Engineer: How does a helical binder grip a site where charged, aromatic and aliphatic side chains sit close together, mostly on loops? The target is a DUF1828 domain-containing protein from Lapidilactobacillus dextrinicus, and the minibinder has 89 residues.

Target sequence: MQTITKQTTIRWVKQRLKHGNFKQITLLTFKKDRQIIINDDDGLFSLDEQGYQQVSYTDLDQQAVIKLLKKLLVVEFPRSHTIYVQVIEK

Starting binder: NNAIPLTREEERVLAFFREIIENYGSEEERETILKMLEIIANNSKSRAQRRKQIRFAAGDIIDILEEEGEDETARRLIRELRRLIRALQ

Here is the predicted structure of the unmutated complex.
Amino acid sequence: MQTITKQTTIRWVKQRLKHGNFKQITLLTFKKDRQIIINDDDGLFSLDEQGYQQVSYTDLDQQAVIKLLKKLLVVEFPRSHTIYVQVIEK
Amino acid sequence: NNAIPLTREEERVLAFFREIIENYGSEEERETILKMLEIIANNSKSRAQRRKQIRFAAGDIIDILEEEGEDETARRLIRELRRLIRALQ
Repeated sequence: MQTITKQTTIRWVKQRLKHGNFKQITLLTFKKDRQIIINDDDGLFSLDEQGYQQVSYTDLDQQAVIKLLKKLLVVEFPRSHTIYVQVIEK
Repeated sequence: NNAIPLTREEERVLAFFREIIENYGSEEERETILKMLEIIANNSKSRAQRRKQIRFAAGDIIDILEEEGEDETARRLIRELRRLIRALQ
């Protein structure tokens, strides 16, 4: 399973959103007990938050995904220096 | 809006977490964890959900204690927090 640093997560996700080269991205805590799932539904994105909060966000454009992810990394990954990443390609 | 009320035991657990985080971690880490404790107190709609949230918070606090790599007090607190996580199955 691939890892990225918390510090580089936003830049990494931005690149994936820009290139549109994924069906689903899953970001997991180091303990793999909480996760954020980003789905690409034909250029509209959704985000599923599964941790302290259990919320689904739909009809997101790229900028909305990034704005939301910045907030949710603080909430769900407060202690994660290393984040596990799973990508399902198109 | 209407989370279930804290039990006396839940109040003690949250107070314990608050005391630990006020003595460990950076200012940013303390602020973040204190927000998590407010979420647990105000946004939980079932005891099962709150138990899960408390387990998440205990784990995050353990990580802070382990990263600081400090003294026997921190190690004792980690053991207590791990025991709490197991008890909240």

Analyst: It has to cover oily surfaces while leaving charges a partner or access to water. Initially, binder helix 2 lies against target Tyr52, Val75 and Pro78, while helix 3 meets Tyr52 and the charged Lys31, Asp33, Arg34 and Arg79. All structures and binding effects here are computed, with no experimental test. Each variant is compared with the reference, the best design so far.

Engineer: What is the impact of Phe56Met on binding strength?

Analyst: Predicted binding strength decreases. In helix 3, the binder's Phe56 rests against target Asp33, Arg34, Gly51 and Tyr52, with a backbone hydrogen bond to Tyr52. The methionine variant has no reliable pose. A flexible chain may be a poor substitute for a flat ring here.

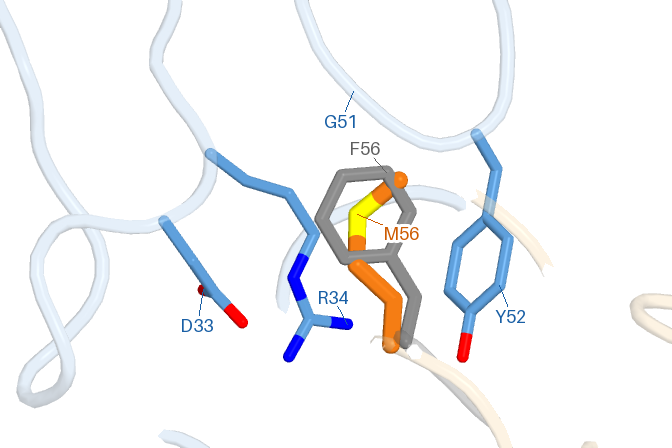
Phe56Met beside target Asp33, Arg34, Gly51 and Tyr52, with the old side chain gray, the new one orange and target residues blue. Throughout, dashed lines are the polar contacts of just the one model drawn; the text goes by what most predictions agree on, which may be fewer bonds.

Engineer: How does Gly25Ala alter the interaction?

Analyst: The modelled interaction is enhanced, and this becomes the reference. Neither residue at this binder loop position keeps contact with the target, but binder Ile33 now packs against target Pro78 and Arg79. Alanine restricts the backbone more than glycine, so it may help indirectly by steadying helix 2.

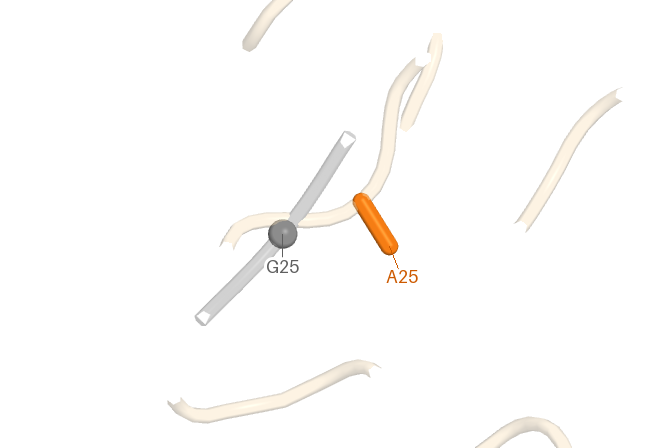
Gly25Ala, with no target residue near enough to draw.

Engineer: Does the Ile39Asp variant hold onto the target as well as the reference?

Analyst: No, it is predicted to hold on far less well. Binder Ile39, in helix 2, leans on target Tyr52, and with aspartate no dependable pose emerges. Replacing a hydrocarbon with a charge probably makes this surface costly to remove from water.

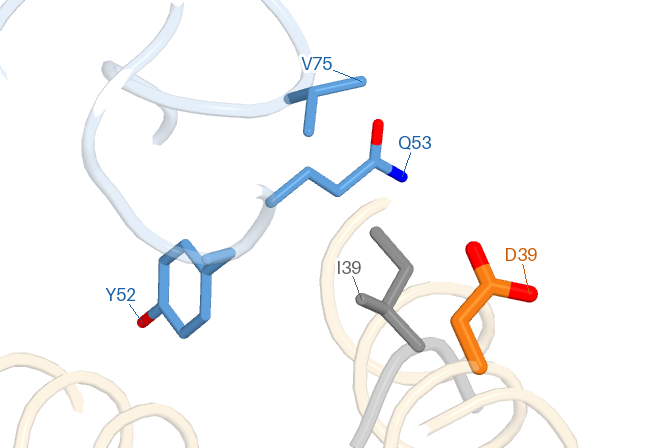
Ile39Asp with target Tyr52, Gln53 and Val75.

Engineer: Is Ile33Trp likely to hurt the interaction?

Analyst: No, the predicted interaction stays about the same. In helix 2, tryptophan keeps the isoleucine's contact with target Pro78 but loses Arg79, while binder Ala57 gains packing on target Tyr52. These changes may offset each other. Ile33 stays.

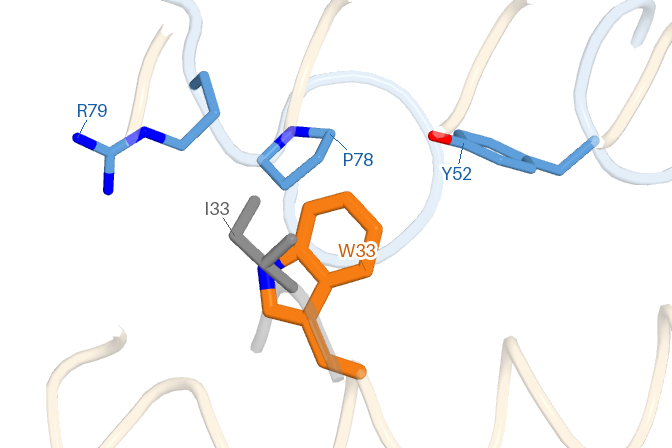
Ile33Trp with target Tyr52, Pro78 and Arg79.

Engineer: What does Ile33Leu + Met36Leu + Phe56Leu do to binding strength?

Analyst: Computed binding strength drops sharply, and no convincing pose remains. In the reference, binder Ile33 covers target Pro78 and Arg79, Met36 covers Tyr52, and Phe56 sits against the loops around Arg34 and Tyr52. All the replacements are hydrophobic, which suggests shape matters, though no single edit can be blamed.

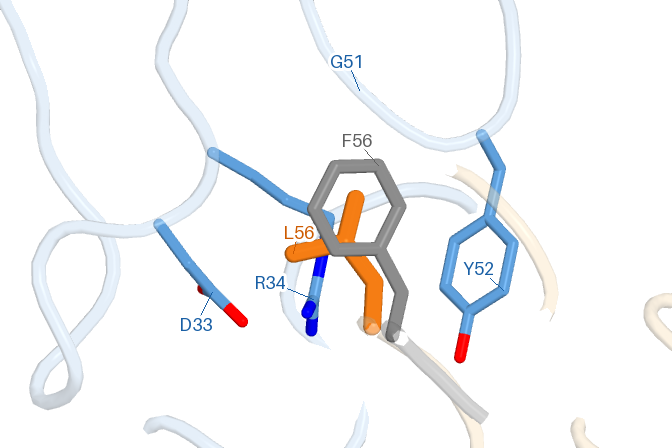
Phe56Leu, laid onto the reference pose, with target Asp33, Arg34, Gly51 and Tyr52.

Engineer: How does Met36Ile change the interaction?

Analyst: The predicted interaction is greatly enhanced, making this the reference. In helix 2, isoleucine keeps the methionine's contact with target Tyr52 and adds Pro78. Binder Ile39 gains packing on target Gln53, although Ile33 leaves Pro78 and Arg79. A compact, branched side chain may seat the helix better, with less flexibility to give up on binding.

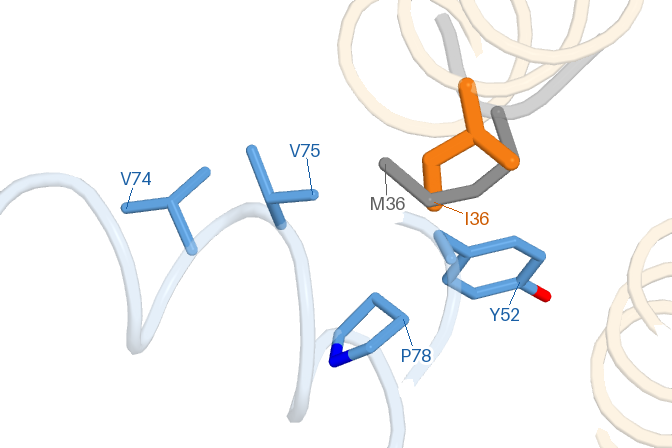
Met36Ile with target Tyr52, Val74, Val75 and Pro78.

Engineer: With Gln53Arg, does the binder hold on as well as before?

Analyst: No, it is expected to hold on less well, so the edit is set aside. At binder position 53, in helix 3, both residues pack on target Tyr52 and hydrogen-bond to its backbone. However, binder Ile39 loses contact with the target's own Gln53. That may contribute, since the arginine's contacts explain nothing by themselves.

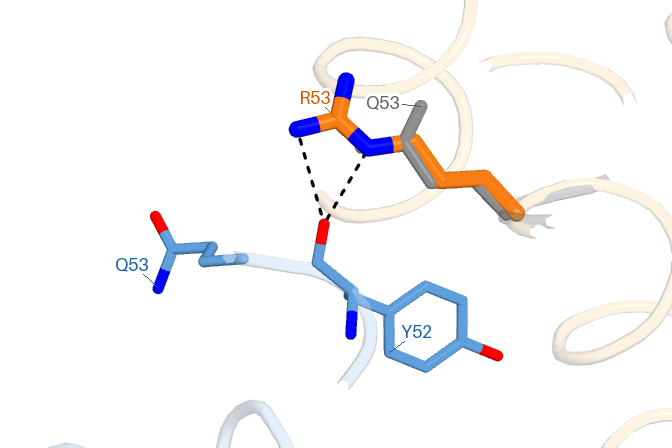
Binder Gln53Arg with target Tyr52 and Gln53.

Engineer: Would Leu37Ile harm the interaction?

Analyst: No, the modelled interaction is essentially unchanged. This helix 2 position has no lasting target contact with either residue, and the two are similar in size and chemistry. The reference keeps leucine.

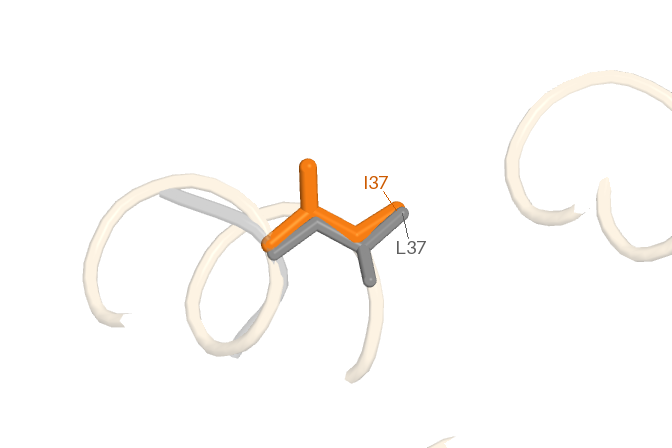
Leu37Ile, with no target residue close enough to show.

Engineer: What effect does Phe56Asn have on binding strength?

Analyst: Predicted binding strength falls steeply. The binder's ring spans target Asp33, Arg34, Gly51 and Tyr52, whereas asparagine yields no trustworthy pose. A small polar amide probably cannot cover the same surface.

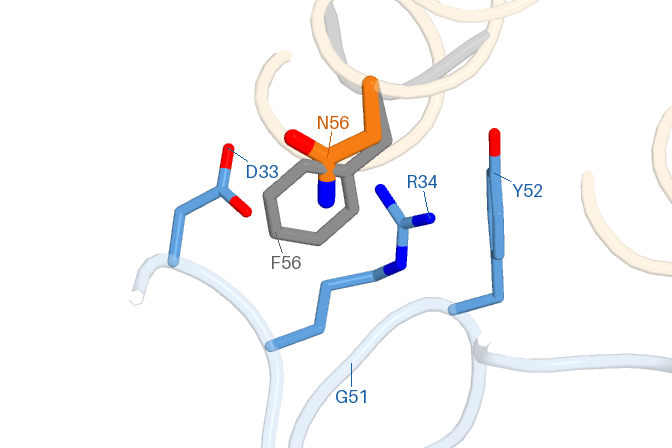
Phe56Asn, placed on the reference pose, with target Asp33, Arg34, Gly51 and Tyr52.

Engineer: How does Ile33Phe + Lys35Tyr + Gln53Arg alter the interaction?

Analyst: The computed interaction is enhanced, and all three edits enter the reference. Binder positions 33 and 35 in helix 2 previously have no steady contact. Now Phe33 packs on target Pro78 and Arg79, and Tyr35 on Val75. Binder Arg53 keeps the hydrogen bond to the target Tyr52 backbone but loses the packing there. Binder Glu29 also gains packing on target Arg79, and Thr32 on Val74. Since Gln53Arg alone is unfavorable, the rings plausibly supply the gain by widening the covered surface, but neither is tested alone.

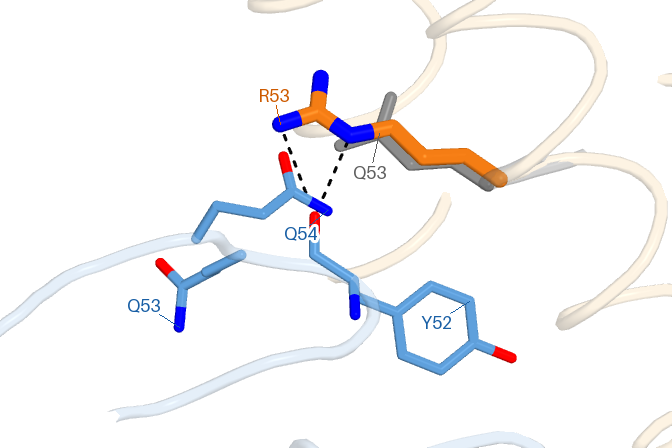
Binder Gln53Arg with target Tyr52, Gln53 and Gln54.

Engineer: Does Ile39Asn + Ile64Gln + Glu67Gln hold the target as well as the reference?

Analyst: No, its predicted hold is much weaker. Binder Asn39 loses the isoleucine's contact with target Gln53. In helix 3, Gln64 keeps packing on target Arg79 and adds a hydrogen bond. Gln67 also hydrogen-bonds to Arg79, but gives up the glutamate's salt bridge and its hydrogen bond to His81. Packing of binder Tyr35 on target Val75 and Asp63 on Arg79 disappears too. Neutral hydrogen bonds apparently do not repay these combined losses.

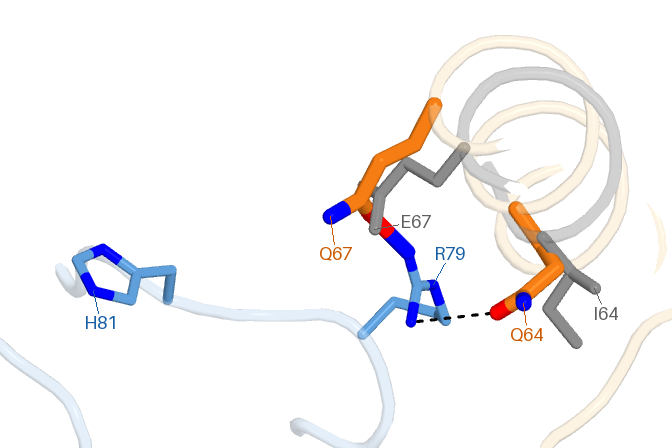
Glu67Gln + Ile64Gln with target Arg79 and His81.

Engineer: Is Thr32Asn likely to hurt?

Analyst: Yes, the prediction is that it hurts. Both residues touch target Val74 from binder helix 2, so the contacts do not explain the decline. Threonine's methyl group may simply suit a valine better than an amide does.

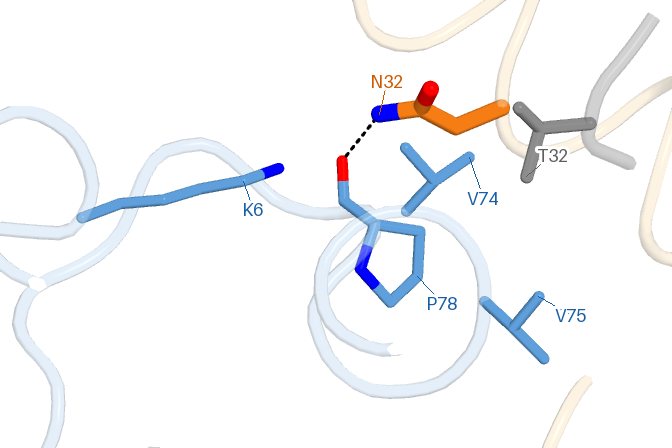
Thr32Asn with target Lys6, Val74, Val75 and Pro78.

Engineer: What is the impact of Ile36Met on binding strength?

Analyst: Modelled binding strength decreases greatly. Methionine keeps the isoleucine's contact with target Tyr52 and reaches Val75, and binder Glu68 gains a salt bridge to Arg79. Yet binder Tyr35 loses Val75, Ile39 loses target Gln53, and Phe56 loses its backbone hydrogen bond to Tyr52. The longer chain seems to unsettle its neighbors, and isoleucine is now favored in both backgrounds.

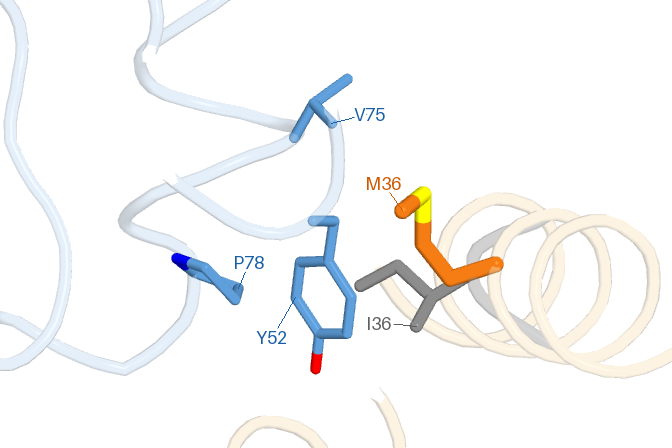
Ile36Met with target Tyr52, Val75 and Pro78.

Engineer: How does Lys52Tyr + Phe56Glu + Asp60Trp affect the interaction?

Analyst: The predicted interaction is severely diminished, with no credible pose. All three sit in binder helix 3. Lys52 only grazes target Gln54, but Asp60 forms a salt bridge with Arg34, hydrogen-bonds to Tyr52 and packs on Arg79. Tryptophan cannot supply that charge, and glutamate replaces the Phe56 ring with an acid near target Asp33. Either could be damaging, and their effects cannot be separated.

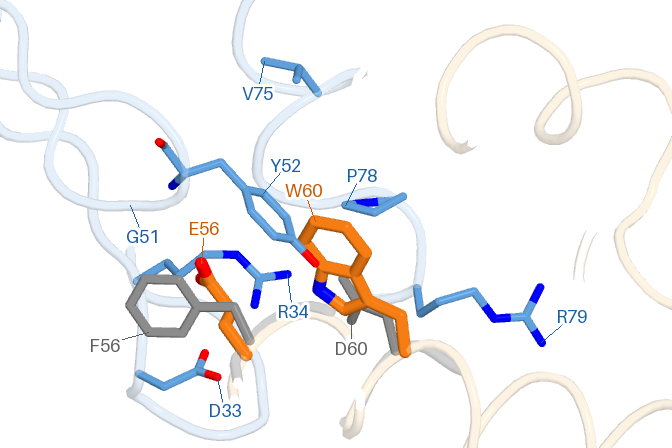
Phe56Glu + Asp60Trp, overlaid on the reference pose, with target residues including Asp33, Arg34, Tyr52 and Arg79.

Engineer: Does the Phe33Lys + Phe56Tyr + Glu68Gln variant hold on as well?

Analyst: No, it is expected to hold far less well. Binder Lys33 just brushes target Pro78, where phenylalanine covers Pro78 and Arg79. Tyr56 retains the ring's packing but not the backbone hydrogen bond to target Tyr52. Gln68, in helix 3, loses a marginal contact with Arg79. Packing also vanishes between binder Tyr35 and target Val75, Ala57 and Tyr52, and Asp60 and Arg79. Lysine near an arginine is a plausible liability, so the tyrosine cannot be judged alone.

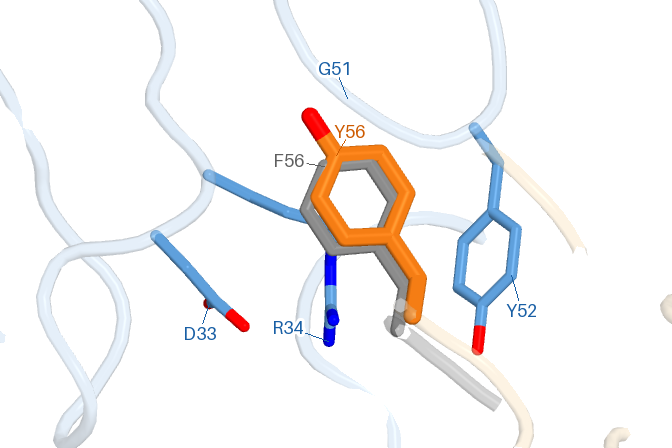
Phe56Tyr with target Asp33, Arg34, Gly51 and Tyr52.

Engineer: Is Ile39His likely to harm the interaction?

Analyst: Yes, in the models it does. Histidine scarcely reaches target Gln53, which isoleucine packs against, and binder Tyr35 loses target Val75. Together with the aspartate and asparagine variants, this suggests that position 39 prefers a nonpolar side chain.

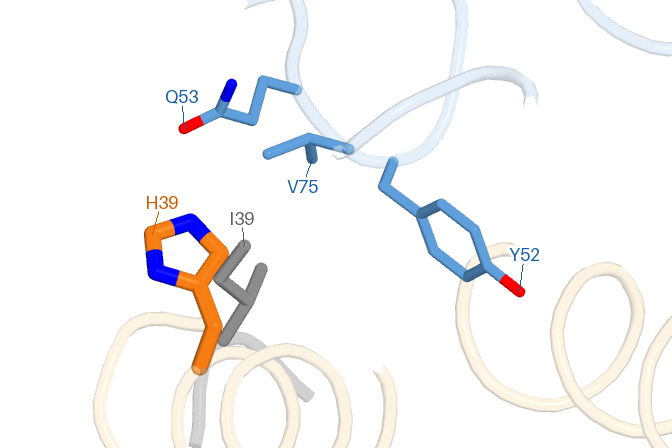
Ile39His with target Tyr52, Gln53 and Val75.

Engineer: What does Gln49Val do to binding strength?

Analyst: Predicted binding strength is about the same. Binder Gln49, in helix 3, only skims target Gln54, and valine makes no persistent contact. There seems little to lose at this edge, and glutamine stays.

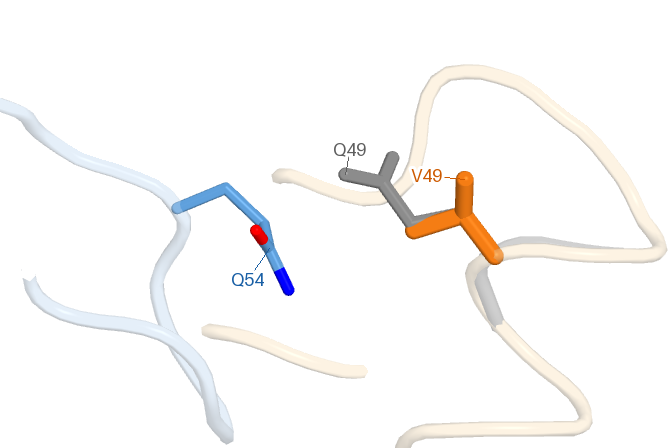
Gln49Val with target Gln54.

Engineer: How does Phe56Asp + Asp63Gln + Glu67Lys alter the interaction?

Analyst: The computed interaction is greatly diminished. Binder Asp56 still touches target Asp33 and Tyr52 and keeps the backbone hydrogen bond, but loses Arg34 and Gly51 and brings like charge close to Asp33. Further along helix 3, Gln63 loses the salt bridge to target Lys31, while Lys67 loses the one to Arg79 and the hydrogen bond to His81. Both only graze Arg79. Binder Lys52 gains a hydrogen bond to the target Asp33 backbone, apparently too little to offset the mismatched charges and lost packing.

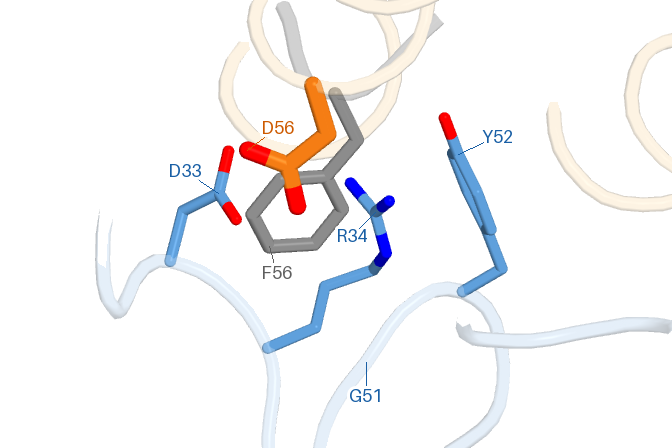
Phe56Asp with target Asp33, Arg34, Gly51 and Tyr52.

Engineer: Which design comes out best overall?

Analyst: The one carrying Gly25Ala + Ile33Phe + Lys35Tyr + Met36Ile + Gln53Arg. It is predicted to bind far better than the start, with a confidently modelled interface.

Final binder: NNAIPLTREEERVLAFFREIIENYASEEERETFLYILEIIANNSKSRAQRRKRIRFAAGDIIDILEEEGEDETARRLIRELRRLIRALQ

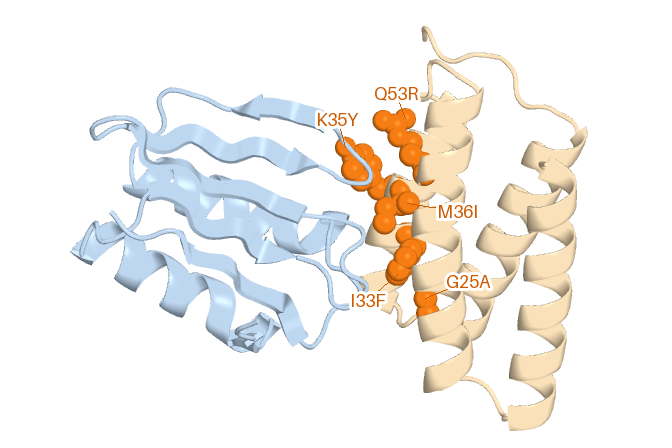
The final complex, with the target pale blue, the binder pale orange and side chains that differ from the start as orange spheres.

Engineer: What does this target want from a binder?

Analyst: The predictions favor shaped hydrophobic packing around target Tyr52, with binder Phe56 against its loop, Ile36 on Tyr52 itself and Ile39 on the neighboring Gln53. Binder Ala57 and position 53 add hydrogen bonds involving backbone atoms, though arginine has no demonstrated advantage. Along helix 2, they favor Thr32 against target Val74 and, as a pair, rings at 33 and 35 over Pro78, Arg79 and Val75. Alanine at binder position 25 appears to help indirectly.

They also favor keeping the binder's acids facing the target's bases: Asp60 with Arg34, Asp63 with Lys31, and Glu29 and Glu67 with Arg79, beside the packing of Ile64. That evidence comes only from contacts and combined edits. They argue against replacing Phe56, putting methionine at 36, placing polar or charged residues at 39, and removing those acids.